User: I have two sequences, a target and a nanobody meant to bind it.
Target, human acyl-coenzyme A thioesterase THEM4 (possibly one domain of it): MTEPERNSETSDNARHTPISMDGNPTIDERANHCFGCGPANPQGLHLTFTTDTSNPEAITATCHFQLDRMHEGPPGHIHGGIVAALLDEAMSKLNRPLNVLAMTRHMEIDYLRPVPLYQPLVLIGRHLNRPAKDGTPGRKLFHQAEIQHSDGTVLARSKGLFIAIDEKLLFAAGITPPPA
Starting nanobody: QVQLVESGGGSVQAGGSLRLSCAASGSTYPIVFMGWFRQAPGKEREGVAALILMRLKTYYANSVKGRFTVSLDNAKNTVYLQMNSLKPEDTALYYCAAIEVELQEDGTAKLTDYWGQGTQVTVSA

The predicted pose of the binder on its target:
């Protein structure tokens, strides 16, 4: 790795002219190539989630999905790496209703039963907690996710640690998160 | 280390259009922000438009809303600024900036910003 980090130069004068918060942010669909949810990735999973924010201490994200032969690992079943991608995507979907940008730092997965192809399954992410540090929200977010058979049997389960990106730098660039 | 190369500046009459490009190269870690800033002579640098790449969301200064559009070519790591209905007050040196994020072993996120050298835009009455 070549070398030296340049300090983030968040000079107040260089970045104090804010970009408007009400610019009606738009997503350029042609640029959304996320493997998990991107509509423009022809090789992607095209997952869509519905979030439930009615209990702010227990936010969830739910996706009904079915995969076919292109994602096969063991015969008739989804590849373990694709199971990991499903679980990571479900946990990542919790960051938006929490109004945070975050990246996956660590993930643990239990493969409890084989995850079958060719049938409807349910993928559920749940926010666990975001421990406070000195009375303010910390930078670590903990989420979990499960893949369930339609009858509720849990087939795979994950826990994940996500790291919040420092919002002060984004604010210095004139960008603030949209309201929850 | 990230290098940013702006292009597309030039001179145009009021009401005209220009398209700026900012190509990023040399990143080792994900780039999570790219944006455009401008500085007119004798004035402070100001934000013009930005894109948060992780969410593909765009933001604009009030003075340019409806006239300027930022877009991304993800395959080329290139951000564009389409500037329409240009006014003399848009005359400035336009800079691209980007923020690179590195997750550290201790669980922190280190953000490093990079700036291009700028491209001149001149709008005559």
């Amino acid at each position: 790795m070549t070398e030296p980090e340049r300090n983030s130069e968040t000079s107040d004068n260089a970045r104090h002219t804010p970009i408007s918060m009400d610019g009606n942010p738009t997503i350029d669909e042609r640029a959304n190539h996320c493997f998990g949810c991107g509509p423009a990735n022809p090789q992607g999973l095209h997952l869509t989630f519905t979030t439930d924010t009615s209990n702010p201490e227990a936010i969830t994200a739910t996706c009904h999905f079915q995969l076919d032969r292109m994602h096969e690992g063991p015969p008739g079943h989804i590849h373990g790496g694709i199971v990991a991608a499903l679980l990571d995507e479900a946990m990542s979907k919790l960051n938006r209703p929490l109004n945070v940008l975050a990246m996956t730092r660590h993930m643990e997965i239990d493969y409890l039963r084989p995850v079958p192809l060719y049938q409807p399954l349910v993928l559920i992410g749940r926010h666990l907690n975001r421990p406070a540090k000195d009375g303010t929200p910390g930078r670590k977010l903990f989420h979990q996710a499960e893949i369930q058979h339609s009858d509720g049997t849990v087939l795979a389960r994950s826990k994940g640690l996500f790291i919040a990106i420092d919002e002060k730098l984004l604010f210095a660039a004139g960008i603030t998160p949209p309201p929850a | 280390q990230v290098q940013l190369v702006e292009s597309g500046g030039g001179s145009v009459q009021a009401g005209g259009s220009l398209r700026l490009s900012c190509a990023a190269s040399g990143s080792t870690y994900p780039i999570v922000f790219m944006g455009w800033f401008r500085q007119a002579p004798g004035k402070e640098r100001e934000g013009v438009a930005a894109l948060i790449l992780m969410r593909l969301k765009t933001y604009y200064a009030n003075s340019v809303k409806g006239r300027f559009t930022v877009s991304l070519d993800n395959a080329k790591n290139t951000v564009y600024l389409q500037m329409n209905s240009l006014k003399p007050e848009d005359t400035a040196l336009y800079y691209c900036a980007a923020i690179e994020v590195e997750l550290q072993e201790d669980g922190t996120a280190k953000l490093t910003d990079y700036w291009g050298q700028g491209t001149q835009v001149t709008v005559s009455a």
What does the site look like?

Advisor: Every structure and every binding outcome discussed here is computed, not measured in an experiment. Residues are numbered sequentially along each chain. The target's site is mixed. Its greasy part includes L101, M103, I163, I165, L169, L170 and I175. Positive charge comes from R96, R105, R139 and K140, and a loop running from about I19 to D28 adds polar groups and exposed backbone. In the starting model, the binder's CDR2 reaches that loop and the nearby A31 and N32, while its CDR3 lies along M103, R105 and I163. Binder K65, in the framework, forms a salt bridge with target D22.

User: Step one pairs two CDR3 substitutions, A97P + I99W. Would ordering them give me a better binder than I have now?

Advisor: Yes, a better binder is predicted, so A97P + I99W becomes the current lead. Position 97 has no steady target contact before or after. At 99, isoleucine and tryptophan both rest on target L170, but tryptophan brings a larger aromatic surface, which probably suits this greasy patch. The pose also shifts: binder F33 gives up I175 for L101, I165 and D166, and Y59 loses P25. The two substitutions came together, so their effects can't be separated here.

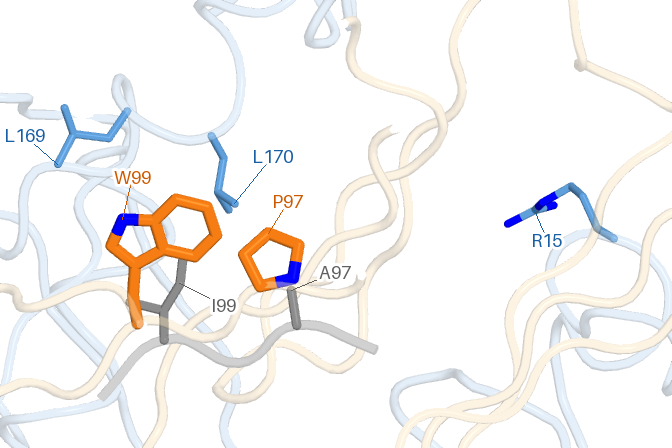
Close-up of I99W and A97P, with old side chains in gray, new ones in orange and target residues R15, L169 and L170 in blue. In every panel, a dashed line is a polar contact in that particular model; only those that persist from model to model count as bonds in the text.

User: Next is L103K, also in CDR3. Were the binder to carry it, how would it fare against the current lead?

Advisor: Likely far worse, by prediction, so L103 stays. That leucine sits against target M103, R105 and I163. With lysine, the model no longer settles on a reliable pose, so there are no new contacts to read. A plausible reason is charge: lysine puts a positive group where leucine met greasy side chains, and close to the target's own positive R105.

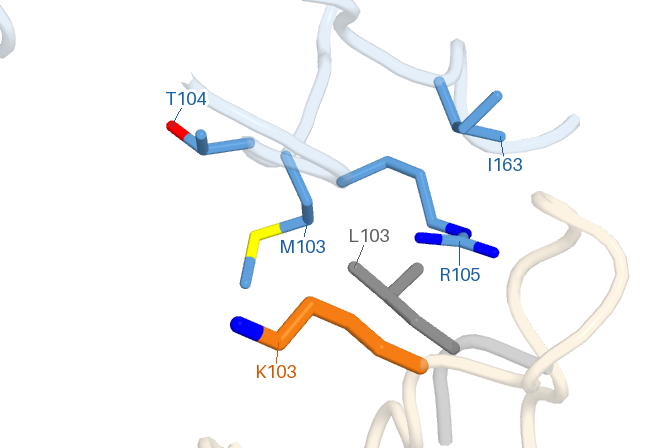
Close-up of L103K with target residues M103, T104, R105 and I163.

User: Describe how a triple variant, F33K + I52Y + V101Y, binds compared with the current lead. That's one substitution in each CDR.

Advisor: It is predicted to bind far more weakly, and none of the three is kept. In the lead, F33 nestles among target L101, I165, D166, E167 and L170, I52 touches L101, and V101 meets M103 and I165. The variant has no dependable pose, so its replacement contacts are unknown. Swapping F33 for a charged lysine in a largely greasy pocket is a likely problem, but the step can't divide the blame among the three.

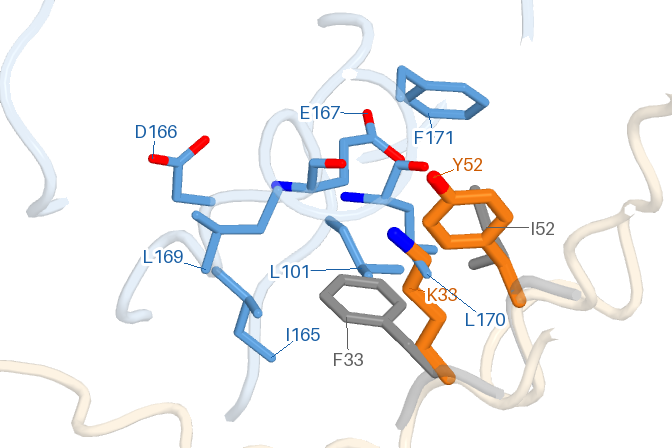
Close-up of F33K and I52Y, laid onto the earlier design's pose, with target residues L101, I165, D166, E167, L169, L170 and F171.

User: Back to CDR3 for G107D. Might this variant be expected to bind the target more poorly?

Advisor: No, it should bind better according to the prediction, and G107D joins the lead. G107 made only marginal contact with target R139 and I163. D107 forms salt bridges with R105 and K140, lies against K140 and I163, and makes a hydrogen bond from its own backbone to R139. A negative side chain beside two positive ones is probably the main reason. The pose shifts slightly in its contacts too, with A109 gaining I165 and L72 losing I27.

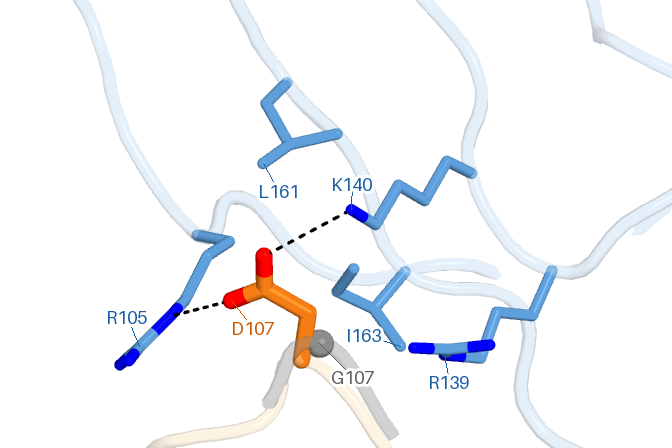
Close-up of G107D with target residues R105, R139, K140, L161 and I163.

User: Now L56H + T58W in CDR2, plus Q104R in CDR3. Would ordering all three give me a better binder than I have now?

Advisor: Yes, a better binder is predicted, and all three substitutions enter the lead. L56 had rested on target I27, A31 and N32. H56 keeps A31 and N32, adds a side-chain hydrogen bond to the backbone of A31, and pairs backbone to backbone with D28. T58 touched I27, whereas W58 covers D28 and A31 and pairs with T26 through the backbone. R104 keeps the backbone hydrogen bond to target R105 that Q104 already made.

The pose moves again. K57 gains P25 and I27, and Y59 regains P25, while G47 loses a backbone pairing with A173 and R55 loses a salt bridge with E167. The fuller CDR2 contact may explain the gain, though the step doesn't show which substitution matters most.

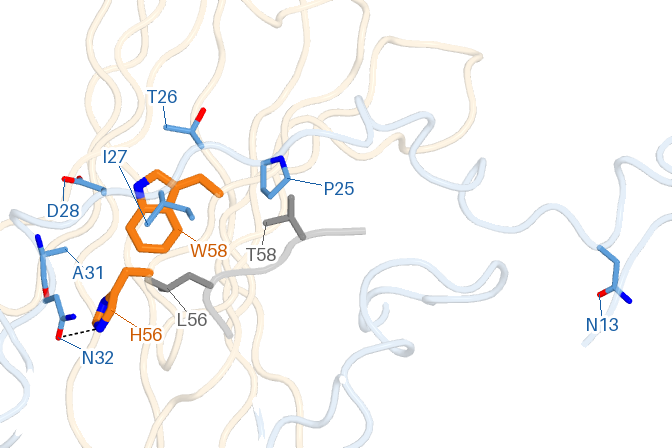
Close-up of L56H and T58W with target residues N13, P25, T26, I27, D28, A31 and N32.

User: What about Y59W, in CDR2? Were the binder to carry it, how would it fare against the current lead?

Advisor: Likely worse, by prediction, so Y59 remains. Tyrosine already sits on target M21 and P25. Tryptophan keeps both, reaches P178 and adds a side-chain hydrogen bond to the backbone of G23. However, Y60 loses its backbone pairing with D22, and N62 loses hydrogen bonds to S20 and to the backbone of D22. The bulkier ring may disturb these neighbors, at a cost its own new contacts don't repay.

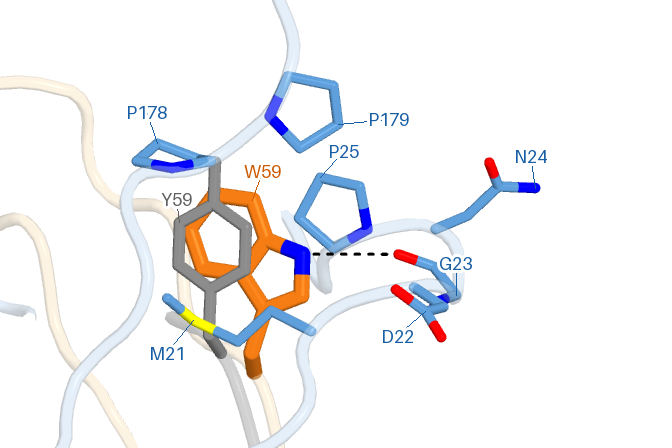
Close-up of Y59W with target residues M21, D22, G23, N24, P25, P178 and P179.

User: A gentler one in CDR2: I52L. Describe how it binds compared with the current lead.

Advisor: It is predicted to bind about as the lead does, so I52 stays without being shown to be superior. Isoleucine rests on target L101, and leucine only grazes it. Both are greasy and similar in size, which may be why the lighter contact makes little difference.

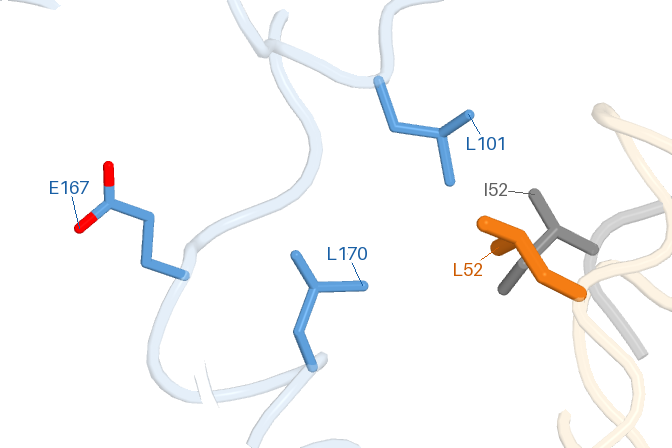
Close-up of I52L with target residues L101, E167 and L170.

User: And R104M, in CDR3? Might it be expected to bind the target more poorly?

Advisor: No, binding should be similar by prediction, and the lead keeps R104. Arginine and methionine make the same contact: a hydrogen bond from the binder's backbone to target R105. Neither side chain has a listed contact of its own, so losing the positive charge probably matters little.

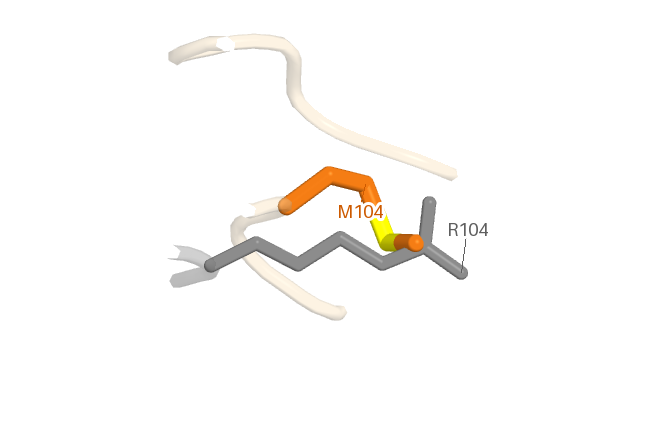
Close-up of R104M; no target residue is near enough to be drawn.

User: Then try R104K at the same position. Would ordering it give me a better binder than I have now?

Advisor: No, an equivalent binder is predicted, and the lead is unchanged. K104 again keeps the backbone hydrogen bond to target R105, with no side-chain contact recorded. Together with R104M, this suggests that position 104 contributes mainly through its backbone.

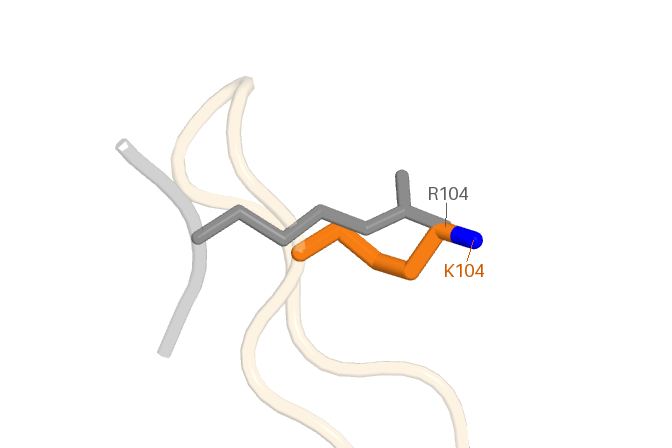
Close-up of R104K; no target residue is near enough to be drawn.

User: Consider I52N + H56G, both in CDR2. Were the binder to carry them, how would it fare against the current lead?

Advisor: Likely worse, by prediction, and neither is adopted. N52 gives up the greasy contact with target L101 for a side-chain hydrogen bond to E167. G56 keeps the backbone pairing with D28 but, having no side chain, loses the hydrogen bond to A31 and the contact with A31 and N32. Nearby, W58 gains T26, while K57 loses I27, Y60 loses its pairing with D22, and N62 loses its bond to the backbone of D22. Lost side-chain contact is a reasonable explanation, but the two changes remain entangled.

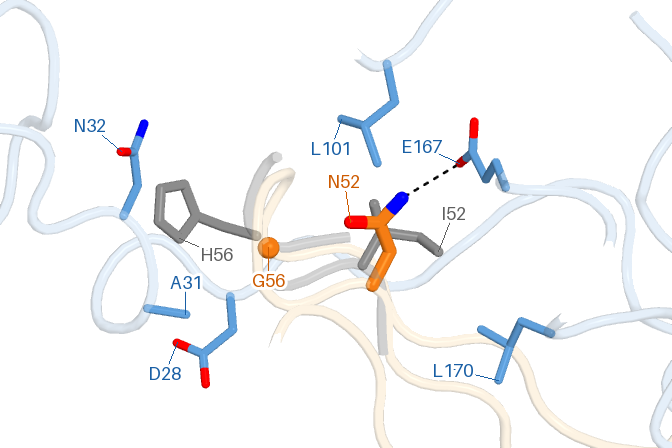
Close-up of H56G and I52N with target residues D28, A31, N32, L101, E167 and L170.

User: W99L revisits CDR3, leaving P97 in place. Describe how this variant binds compared with the current lead.

Advisor: It is predicted to bind more weakly, so W99 stays. In the present pose, W99 lies on target L169 and I175, and L99 touches L170 instead. F33 also loses L101 and I165, and N62 loses a backbone pairing with S20. Leucine is greasy too, so the likely shortfall is tryptophan's larger aromatic surface. Because this substitution stands alone, it supports a real role for W99 in the lead, whatever P97 contributes.

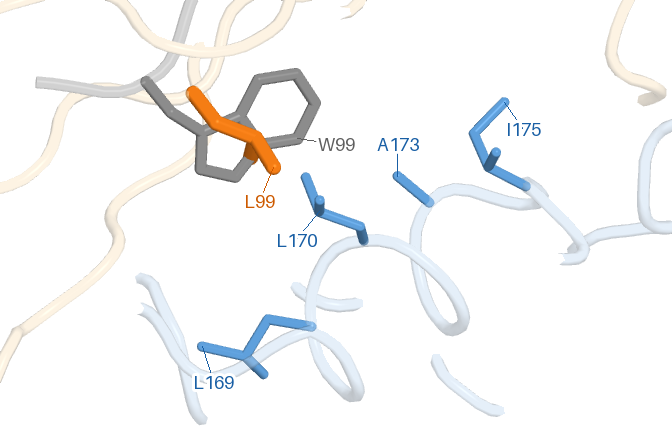
Close-up of W99L with target residues L169, L170, A173 and I175.

User: Another triple: M54F in CDR2, with R104G + L111S in CDR3. Might it be expected to bind the target more poorly?

Advisor: Yes, poorer binding is predicted, and the lead carries none of the three. F54 keeps M54's contact with target M103 and adds L101. G104 retains the backbone hydrogen bond to R105. L111 touched I165 and L169, but S111 keeps only L169. Elsewhere, F33 gains L169 and N62 loses its backbone pairing with S20. Trading greasy leucine for small, polar serine is a plausible weakness, but this step doesn't isolate it.

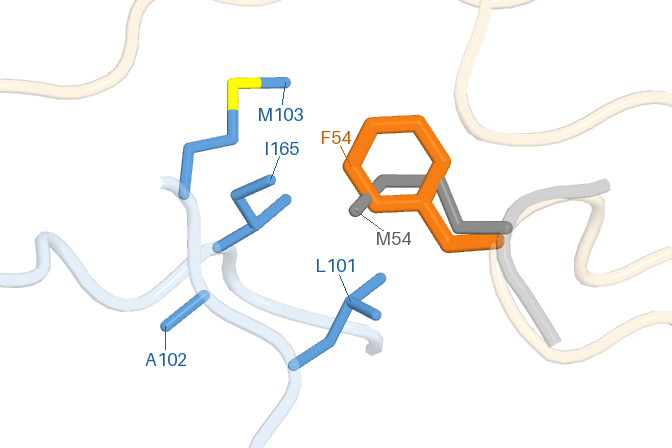
Close-up of M54F with target residues L101, A102, M103 and I165.

User: Now K57L + Y59E, again in CDR2. Would ordering them give me a better binder than I have now?

Advisor: No, a worse binder is predicted, so K57 and Y59 both stay. K57 rests on target P25 and I27; L57 keeps P25 but exchanges I27 for P178. E59 still touches M21 and P25, and adds a hydrogen bond to T176. Meanwhile N62 loses both its backbone pairing and its other hydrogen bond with S20. Replacing an aromatic ring with a charged side chain may suit this spot poorly, though either substitution could be responsible.

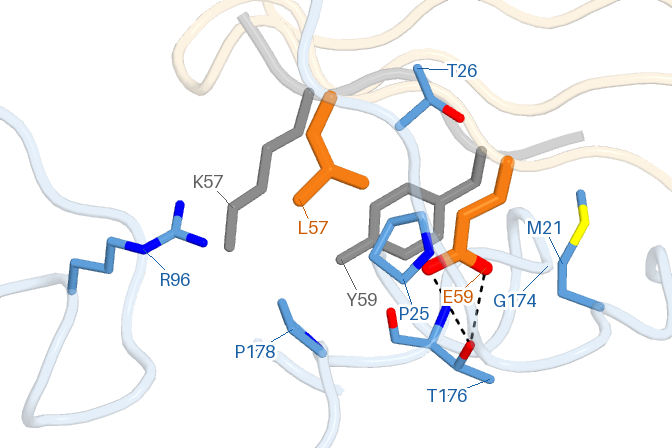
Close-up of Y59E and K57L with target residues M21, P25, T26, R96, G174, T176 and P178.

User: How about R55G + H56R, neighbors in CDR2? Were the binder to carry them, how would it fare against the current lead?

Advisor: Likely worse, by prediction, and both are left out. R55 lies along target R96 and L101 and hydrogen-bonds through its side chain to the backbone of V100, despite the like charge of R96 nearby. G55 has only slight contact with I27 and R96. R56 preserves H56's hydrogen bonds and its contacts with A31 and N32, and also touches D28. W58 gains T26 while K57 loses I27. The missing side chain at 55 is the clearer loss, but the pairing prevents a firm verdict.

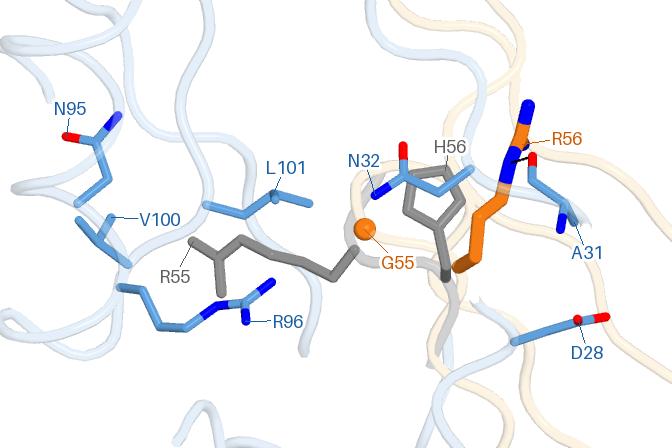
Close-up of H56R and R55G with target residues D28, A31, N32, N95, R96, V100 and L101.

User: Next, L51T in CDR2 with R104Q in CDR3. Describe how this variant binds compared with the current lead.

Advisor: It is predicted to bind more weakly, so neither is taken up. Position 51 has no steady target contact with either residue, and Q104 keeps the backbone hydrogen bond to target R105. The losses lie elsewhere: W58 leaves D28, Y60 loses its pairing with D22, and L111 leaves L169. The direct contacts at 51 and 104 don't explain why.

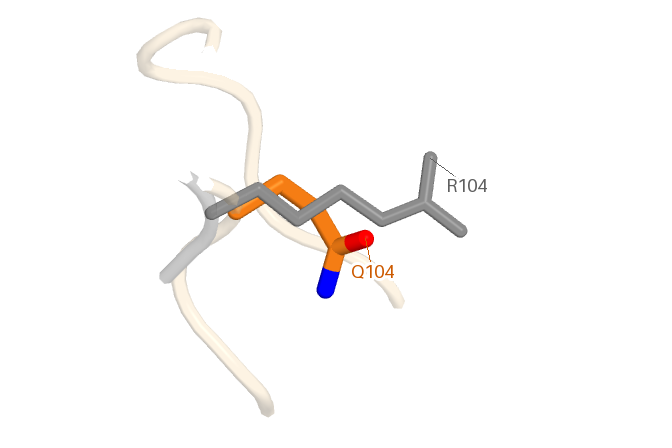
Close-up of R104Q; no target residue is near enough to be drawn.

User: F33P in CDR1 with H56V in CDR2: might this variant be expected to bind the target more poorly?

Advisor: Yes, much poorer binding is predicted, and F33 and H56 stay. F33 sits among target L101, I165, E167 and L170; P33 has no steady contact at all. V56 still touches A31 and N32 but loses the hydrogen bonds to D28 and A31. The pose shifts, and Y60 and N62 lose hydrogen bonds to D22 and S20. Losing the large aromatic side chain at 33 is a likely contributor, though the effects can't be separated.

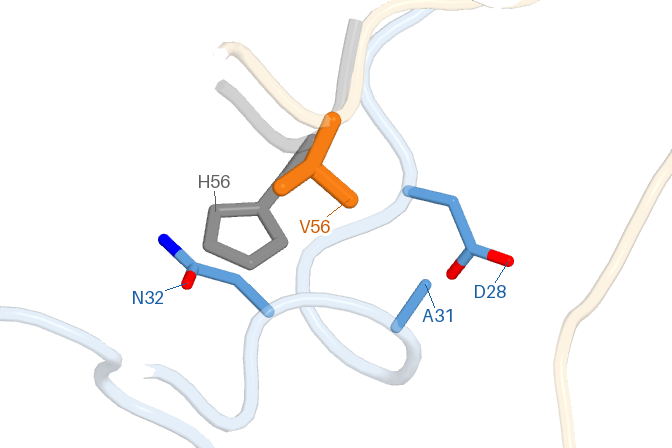
Close-up of H56V with target residues D28, A31 and N32.

User: One more pair, W58T in CDR2 + E105W in CDR3. Would ordering it give me a better binder than I have now?

Advisor: No, a worse binder is predicted, and the lead stands. T58 keeps the backbone pairing with target T26 but loses tryptophan's contact with D28 and A31. W105 makes the same backbone hydrogen bond to target R105 as E105. The smaller side chain at 58 may account for the drop, but a contribution from 105 can't be excluded.

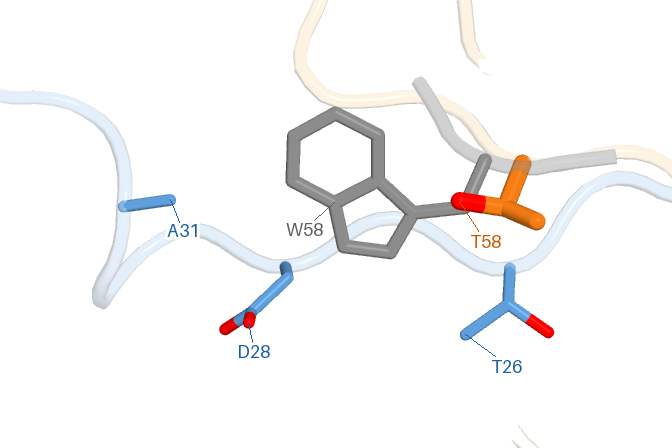
Close-up of W58T with target residues T26, D28 and A31.

User: So which design finishes ahead, and what does it carry?

Advisor: The overall best is the lead formed at the L56H + T58W + Q104R step, which also carries A97P, I99W and G107D. It is predicted to bind far better than the starting nanobody, with a confidently modelled interface.
Final nanobody: QVQLVESGGGSVQAGGSLRLSCAASGSTYPIVFMGWFRQAPGKEREGVAALILMRHKWYYANSVKGRFTVSLDNAKNTVYLQMNSLKPEDTALYYCPAWEVELREDDTAKLTDYWGQGTQVTVSA

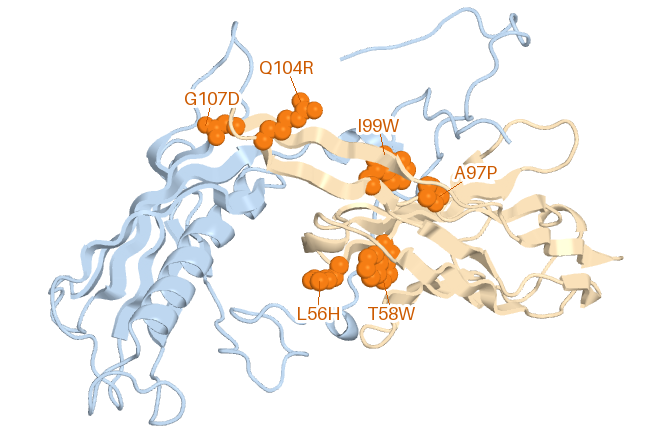
The whole final complex, with the target in pale blue, the binder in pale orange and the side chains that differ from the start as orange spheres.

User: What, then, does this target want from a binder?

Advisor: The predictions favor greasy side chains facing the target's greasy patch. L103 and W99 have the clearest support, since changing either alone lowers predicted binding. F33 looks important too, but both its replacements came with other changes. At 52, isoleucine and leucine serve about equally; asparagine was tried only alongside H56G.

Near target R105 and K140, the predictions favor a negative side chain, as D107 provides. Adding positive charge at 103 is best avoided.

Along the target's loop, they favor keeping Y59: tryptophan alone is predicted to be worse, despite gaining contacts. H56 and W58 fit the best model well, and R55 reaches the backbone of V100, but the evidence for each comes from combined substitutions. The hydrogen bonds of Y60 and N62 to D22 and S20 also deserve protection, as several weaker variants lose some of them.

Position 104 is more forgiving. Arginine, lysine and methionine are predicted to perform alike, apparently because the backbone makes the contact. The broader lesson is to match greasy with greasy and negative with positive, and not to assume that a larger side chain or an extra contact will improve binding.